The target is anhydro-N-acetylmuramic acid kinase from Clostridia, possibly just one domain of it: MYPQMEILETQNCILRPITLDDVDDLYEYYSKPDVVKFLPIKVHKTPSDTTRFIKSFFINNYERGRIGHYAVLLKNQNKVIGNVGFNNISQNATNGEIGICLNPDFWGNNLAYELTEVLLQYGFNKLNLNYIYAITYNDNIYSKRYLEKLNFTHNNDFVKRFKNLNNKTVKCNKFVLYRNDYTK

The starting binder is a nanobody of 126 residues, numbered sequentially rather than by an antibody scheme: EVQLVESGGGLVQAGDSLRLSCTASGRTLYNDVVAWFRQAPGKEREFVSVILQKRRVMDYADSVRGRFSISADSAKNTVYLQMNSLKPEDTAVYYCAVGELTLSFRFGKPEPYDHWGQGTQVTVSS

Structure prediction before any mutation:
């Protein structure tokens, strides 16, 4: 049984839970090195890699009753162009981490702002979170500027070791937006 | 001519279940936005549930989430609304509506739906 994740609408997109029928569209972007460059994910080499990823990181969360990521579906074509949502919501439902991954063919069209804004509205207004945060690699300058434009503030830096990437260590930045600073 | 025919309404007691059907002629529902709305006496028509079969989208108003379930049988060109744990507050005429998905479309608003059924009465007694 899926969690009660309501459908989210934006100007250009519909956000719905991810299904195994989305494998080909997700593989299209998870097979691109530029997409995973700043993510703790190995590039997918076959659609089977994407199937396992969908089961392990999206469907597994749904089956555990967790609000997770959405497939980003364009209104003007039947295509999933990315996934956005919560990487984690705290057990006491006071805060959540958001993430976004978009097919590079759709970068630069303000879609990231549009999609993040709907997640902020959902998190603050529907889920009643006290704050929302994002974690970026230190070298991901675009994400840092993007989060600052959305009024996130830099909270702290840390180093994280990713066992799934052969124990690679990465400098990370945490950015936070508190409910009291959110005006929509 | 496009026609939407609702069926399955009736008088039931609180806690009972009903299943509504919406069958279309003159239009294939599979590619379109299909929704259930309801209108209680003296109230505005309100959104209940939506399905986009081709895009695998289903959603619900908060007042019915967890109790109602929307589904479809594309071979019969029919959309269903399974209504469980019915409450007196669910008493209304239930309408099926269809529209073509455009950028201006908002699921919970009646304006973008271009065809409506005649409605089926659901009455839930306490």

The site on the target takes in strand residues Ile14, Arg16, Leu73 and Leu74, helix residues Asp21, Asp22 and Lys126, and loops running from Pro3 to Asn12 and from Lys75 to Asn78. The nanobody approaches with CDR2, CDR3 and a little framework. Every structure and effect on binding described here comes from computation, not experiment. Each trial makes substitutions in the binder and is compared with the baseline, the best design up to that point.

Introduced together in the first trial, p.Arg56Ile and p.Phe107Ser are a large setback for predicted binding. In the baseline, Arg56 of CDR2 forms salt bridges with the target's Asp21 and Asp22, while Phe107 of CDR3 packs against its Glu9 and Ile14. Isoleucine has no charge and serine little nonpolar surface, but the variant has no reliable pose to show which loss matters.

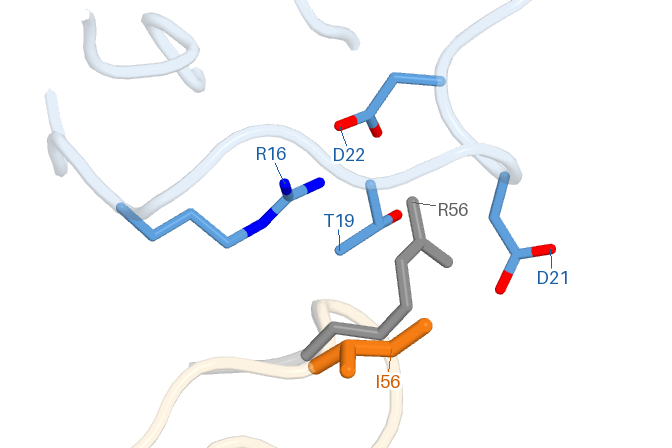
p.Arg56Ile overlaid on the baseline pose near the target's Arg16, Asp21 and Asp22, with the old side chain gray, the new one orange and target residues blue. The close-ups each come from a single predicted structure, whose polar contacts are dashed; some don't hold up in repeat predictions, and the text doesn't count them.

The pair p.Arg56Ser and p.Met58Ile renders the binder more potent in the prediction. Ser56 gives up the salt bridges and simply rests against the target's Arg16, which also removes a positive charge from beside that arginine. Relief of repulsion may offset the loss. Position 58 only grazes the target's Ile7 before and after, so the contacts leave the credit unsettled. Both substitutions enter the baseline.

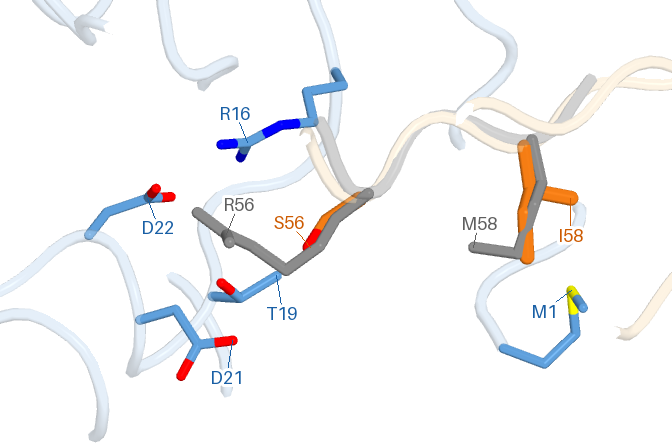
p.Arg56Ser and p.Met58Ile with the target's Met1, Arg16, Asp21 and Asp22.

Introducing p.Ile58Pro sharply lowers the predicted affinity, and no convincing complex emerges. Since Ile58 hardly meets the target, the likelier cause is the backbone: proline lacks an amide hydrogen and restricts the chain, which could distort CDR2. The baseline keeps isoleucine.

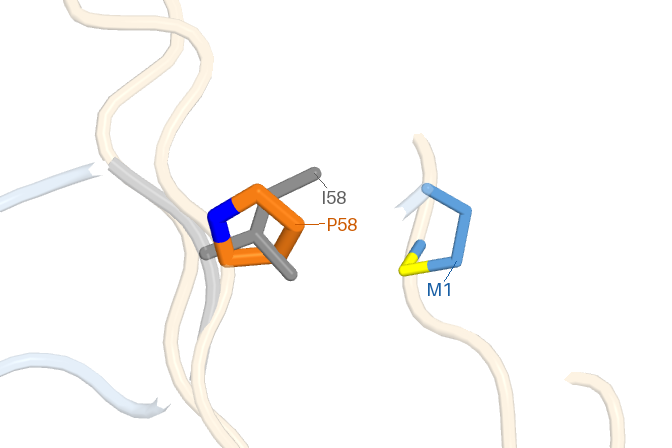
p.Ile58Pro overlaid on the baseline pose near the target's Met1.

Next come p.Arg55Lys, p.Ile58Leu, p.Leu103Ser and p.Phe107Leu, and the predicted call is enhanced binding. Lys55 keeps arginine's backbone hydrogen bond to the target's Arg16 and its packing on Leu73 and Asn78, but bonds to the backbone of Asn78 instead of Leu74 and Gln77. Leu58 reaches the target's Met1, while Ser103 largely lets go of its Asn76. Leu107 preserves phenylalanine's packing on the target's Glu9 and Ile14 and the backbone hydrogen bond to Glu9, so these contacts need no aromatic ring. Although framework Arg65 loses its salt bridge to the target's Glu6, all four substitutions carry forward.

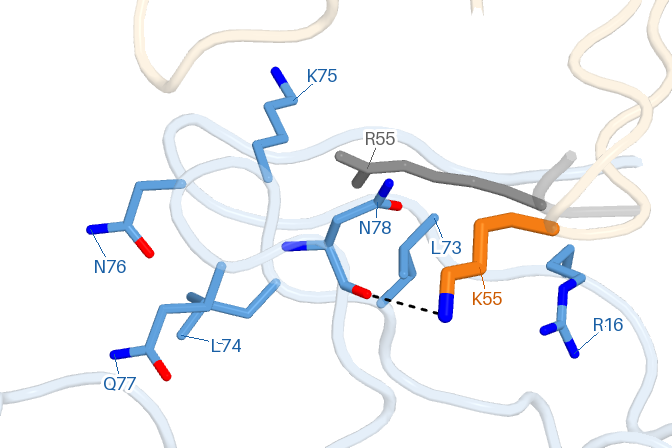
p.Arg55Lys with the target's Arg16 and its stretch from Leu73 to Asn78.

With p.Val57Tyr, p.Leu58Val, p.Leu101Ile and p.Ser103Thr, predicted binding goes far down. Val57 sits against the target's Ile14 and Arg16, where a tyrosine ring may be too large. The other changes are milder, altering Leu58 by the target's Met1, Leu101 on its Ile14 and Lys75, and the lightly engaged Ser103. Without a trustworthy pose, crowding at 57 remains a guess, and none is kept.

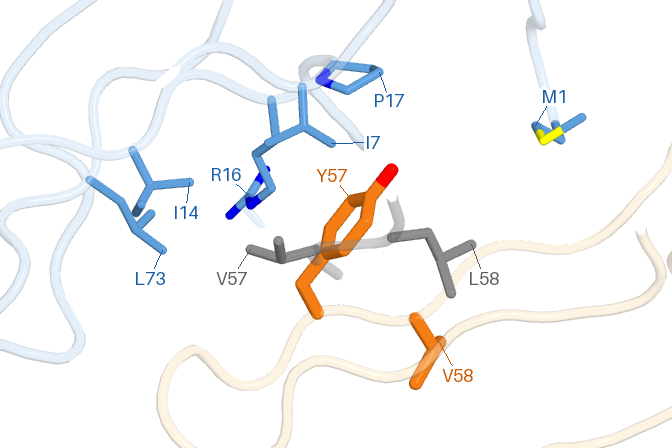
p.Val57Tyr and p.Leu58Val with the target's Met1, Ile7, Ile14, Arg16 and Leu73.

Introduced into the same baseline, p.Leu52Phe, p.Ser56Asn, p.Ser103Ala and p.Leu107Asp are a major setback for modelled binding, leaving the binder without a clear placement. The original residues at 52, 56 and 103 make little or no contact. Leu107 does, and aspartate would put a negative charge beside the target's Glu9 while withdrawing nonpolar cover from Ile14. That is a plausible cause, though this trial cannot isolate it.

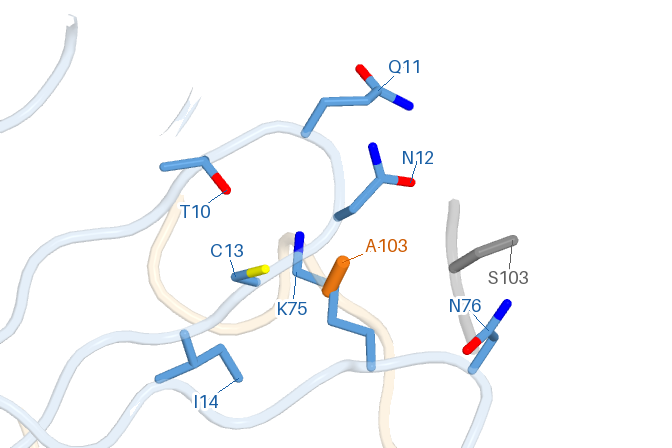
p.Ser103Ala overlaid on the baseline pose near the target's Gln11, Asn12, Lys75 and Asn76.

Together, p.Ser56Arg, p.Leu101Ile, p.Arg106Lys and p.Pro112Asp render the binder more potent in the model. The restored Arg56 again forms salt bridges with the target's Asp21 and Asp22. Ile101 stays on the target's Lys75 but leaves Ile14, Lys106 abandons arginine's hydrogen bonds to Gln11, and position 112 has no lasting contact either way. Nearby, the binder's Lys54 settles on the target's Asn78, and Lys55 shifts toward Leu74 and Lys75.

All four join the baseline. Position 56 has now been part of a predicted gain in both directions, so its salt bridges may help here without being essential.

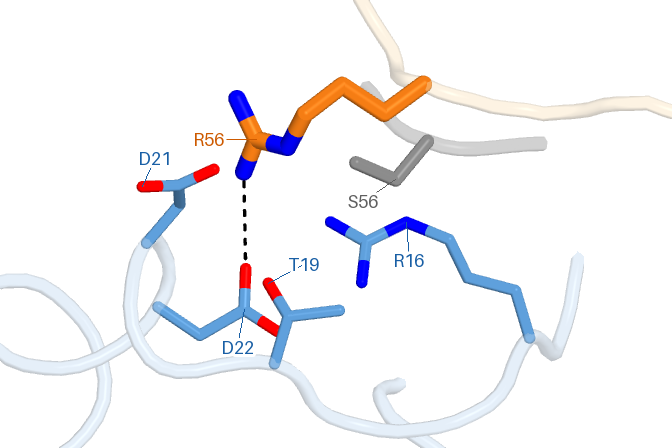
p.Ser56Arg with the target's Arg16, Thr19, Asp21 and Asp22.

Introducing p.Lys55Leu and p.Leu107Arg greatly lowers the computed affinity. Leu55 retains the backbone bond to the target's Arg16 and still packs on Leu73, but it cannot donate lysine's hydrogen bonds to the backbone of Leu74, Lys75 and Gln77. Arg107 loses steady contact altogether. The binder's Arg56 and Arg65 also lose salt bridges to the target's Asp21 and Glu6, and new backbone hydrogen bonds elsewhere apparently fail to compensate. The baseline stands.

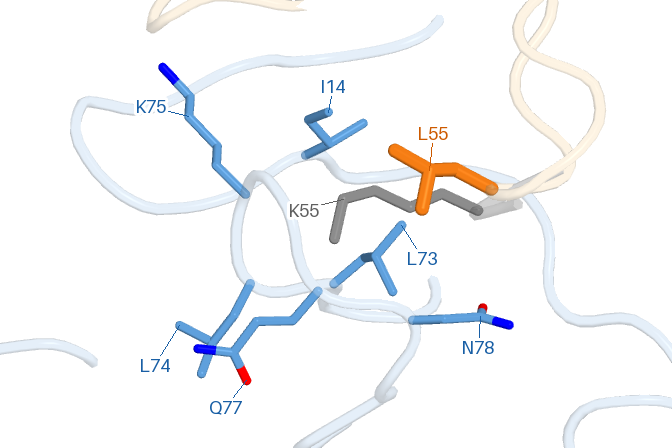
p.Lys55Leu with the target's Ile14, Leu73, Leu74, Lys75, Gln77 and Asn78.

For p.Ile101Val with p.Leu107Phe, the predicted call is much reduced binding, with no dependable pose. Valine shortens the side chain lying on the target's Lys75, and phenylalanine enlarges the one on its Glu9 and Ile14. Yet Phe107 made those same contacts in the starting design, so the contacts do not explain this result. The fit may depend on the surrounding binder residues.

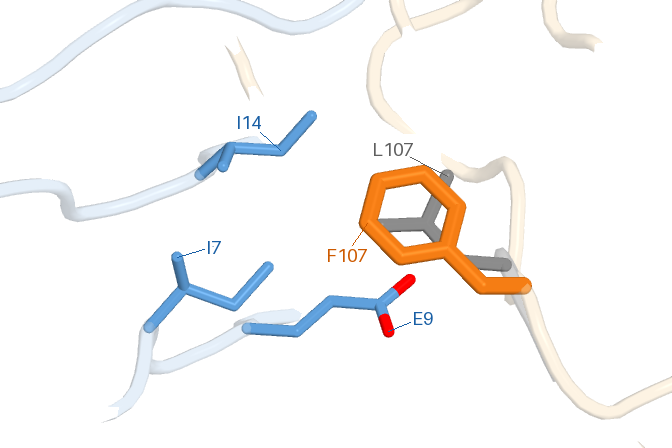
p.Leu107Phe overlaid on the baseline pose near the target's Ile7, Glu9 and Ile14.

With p.Asn31Thr, predicted binding stays about where it was. Neither asparagine nor threonine at this CDR1 position makes lasting contact with the target, which fits the neutral result. The baseline keeps asparagine.

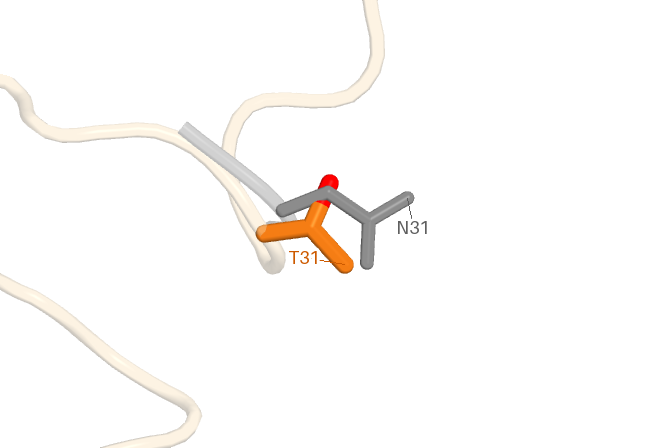
p.Asn31Thr, with no target residue close enough to be drawn.

Introduced as a group, p.Arg56Met, p.Thr102Tyr, p.Phe105Trp and p.Leu107Lys are a severe setback for predicted binding. Methionine cannot pair with the target's Asp21 and Asp22. Larger rings replace Thr102, which brushes the target's Lys75, and Phe105, whose backbone bonds to it, while lysine brings charge to the packing spot at Ile14. The model cannot place this variant with confidence, and the blame cannot be divided.

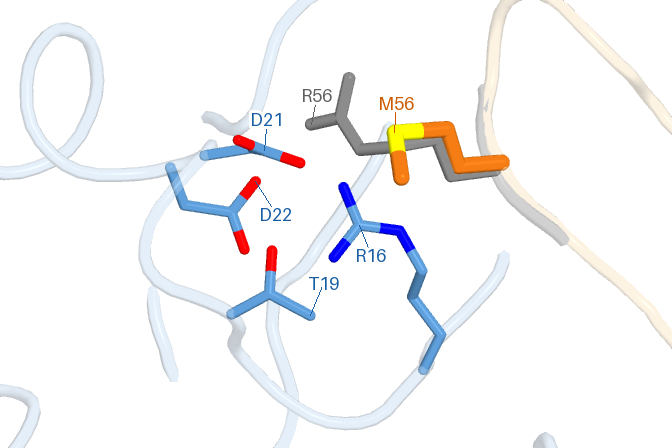
p.Arg56Met overlaid on the baseline pose near the target's Arg16, Asp21 and Asp22.

The pair p.Ile101Asp and p.Leu107Lys renders the binder far less potent in the prediction, again without a settled pose. On paper, aspartate complements the target's Lys75 and lysine its Glu9. But Ile101 and Leu107 pack against those residues, and long charged side chains have hydrocarbon stems that can suit a nonpolar neighbor. Losing that packing may cost more than charge pairing returns.

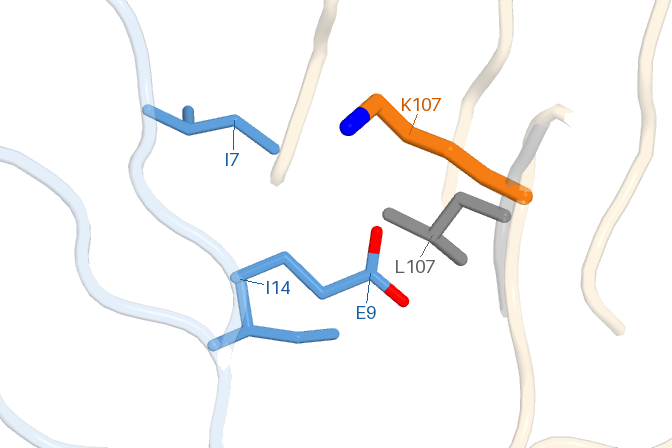
p.Leu107Lys overlaid on the baseline pose near the target's Ile7, Glu9 and Ile14.

Introducing p.Leu107Arg alone steeply lowers the predicted affinity. Arginine does form a salt bridge with the target's Glu9, and it packs on Ile7 and bonds to that residue's backbone. However, leucine's packing on Ile14 and backbone hydrogen bond to Glu9 disappear, as does the bridge from the binder's Arg65 to the target's Glu6. The binder's Ile101 moves onto Ile14, apparently to little avail. This isolated substitution suggests that an exposed salt bridge is a poor trade for leucine's fit, and Leu107 stays.

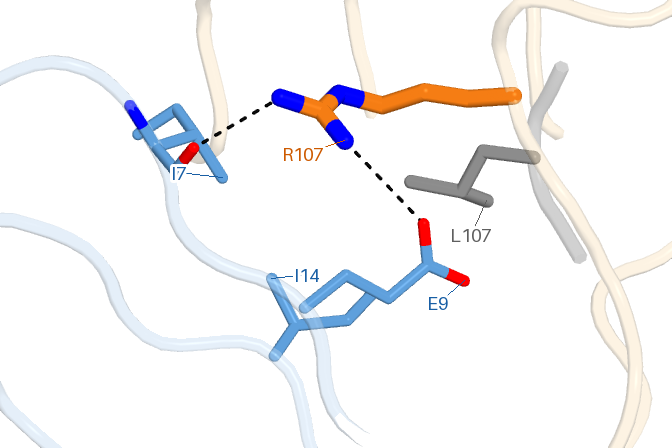
p.Leu107Arg with the target's Ile7, Glu9 and Ile14.

For p.Asp59Gly, the predicted call is enhanced binding. Asp59 packs on the target's Ile7, whereas glycine scarcely reaches it. The binder's Lys55 also loses its packing on the target's Leu73, and Arg65 comes near the like charge of Lys126, so the contacts do not account for the gain. Removing a negative charge near the target's Ile7 and acidic Glu6 may help, as may a freer backbone. Gly59 enters the baseline.

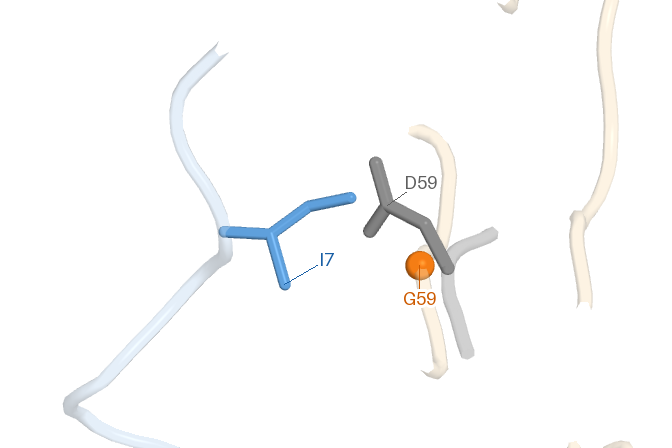
p.Asp59Gly with the target's Ile7.

With p.Lys54Tyr, p.Lys55Asp, p.Phe105Pro and p.Gly108Ala, predicted binding drops heavily and no credible pose remains. Aspartate cannot replace Lys55 as a donor to the backbone of the target's Leu74, Lys75 and Gln77, and proline could disrupt the backbone bond from position 105 to Lys75. Added bulk at Lys54, on the target's Asn78, or Gly108, beside its Glu9, could also contribute. None is kept.

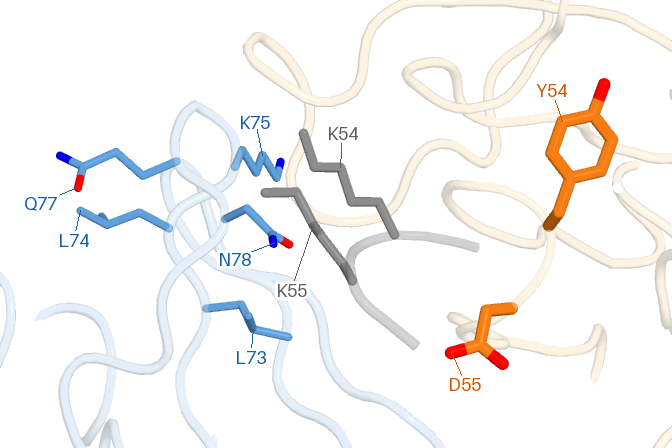
p.Lys55Asp and p.Lys54Tyr overlaid on the baseline pose near the target's Leu73, Leu74, Lys75, Gln77 and Asn78.

Introduced together, p.Lys54Thr, p.Val57Asp, p.Thr102Glu and p.Ser103Tyr are a large setback for computed binding, and the pose is uncertain. Val57 nestles among the target's Ile7, Ile14 and Arg16, and aspartate would be costly to bury there even beside an arginine. Threonine shortens the reach from position 54 to the target's Asn78, while positions 102 and 103 grow larger near its Lys75. Val57 is a reasonable suspect, but is not isolated.

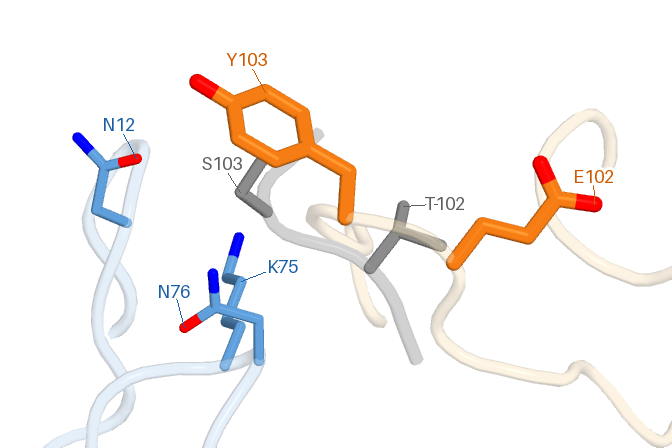
p.Ser103Tyr and p.Thr102Glu overlaid on the baseline pose near the target's Asn12, Lys75 and Asn76.

The best design is therefore the baseline established by p.Asp59Gly, with a confidently modelled interface and far better predicted binding than the start. It also carries p.Arg55Lys, p.Met58Leu, p.Leu101Ile, p.Leu103Ser, p.Arg106Lys, p.Phe107Leu and p.Pro112Asp, with position 56 back at arginine.

Its sequence is: EVQLVESGGGLVQAGDSLRLSCTASGRTLYNDVVAWFRQAPGKEREFVSVILQKKRVLGYADSVRGRFSISADSAKNTVYLQMNSLKPEDTAVYYCAVGEITSSFKLGKPEDYDHWGQGTQVTVSS

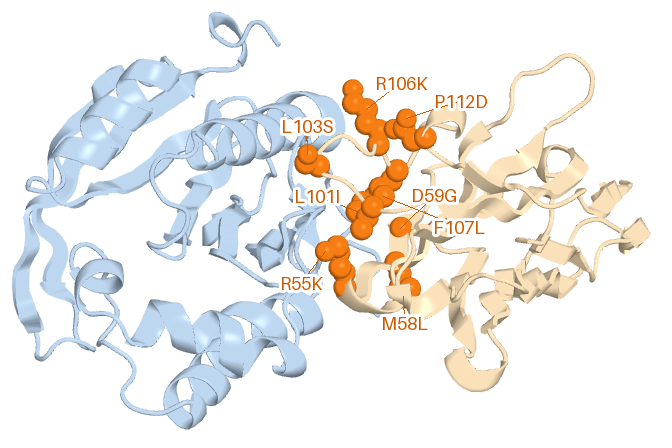
The whole final complex, with the target pale blue, the binder pale orange and side chains that differ from the start as orange spheres.

The predictions favor a binder that covers the target's Ile7, Ile14 and the stems of its charged residues with modest aliphatic side chains: valine at 57, isoleucine or leucine at 101 and leucine at 107. They favor a long, positive hydrogen bond donor at 55, facing the backbone of the target's Leu74, Lys75 and Gln77, with Lys54 resting on Asn78. The binder's backbone matters too, bonding from 55 and 56 to the target's Arg16, from 105 to Lys75 and from 107 to Glu9. At the edges, the binder's Arg56, Asp62 and Arg65 pair with the target's Asp21, Lys126 and Glu6, although serine is also workable at 56. Glycine is favored over aspartate at 59.

The clearest things to avoid are proline at 58 and arginine at 107. More tentatively, because the evidence comes from combined substitutions, the predictions disfavor other charged or small polar residues at 107, bulk or charge at 57, charge at 101 and the loss of the donor at 55.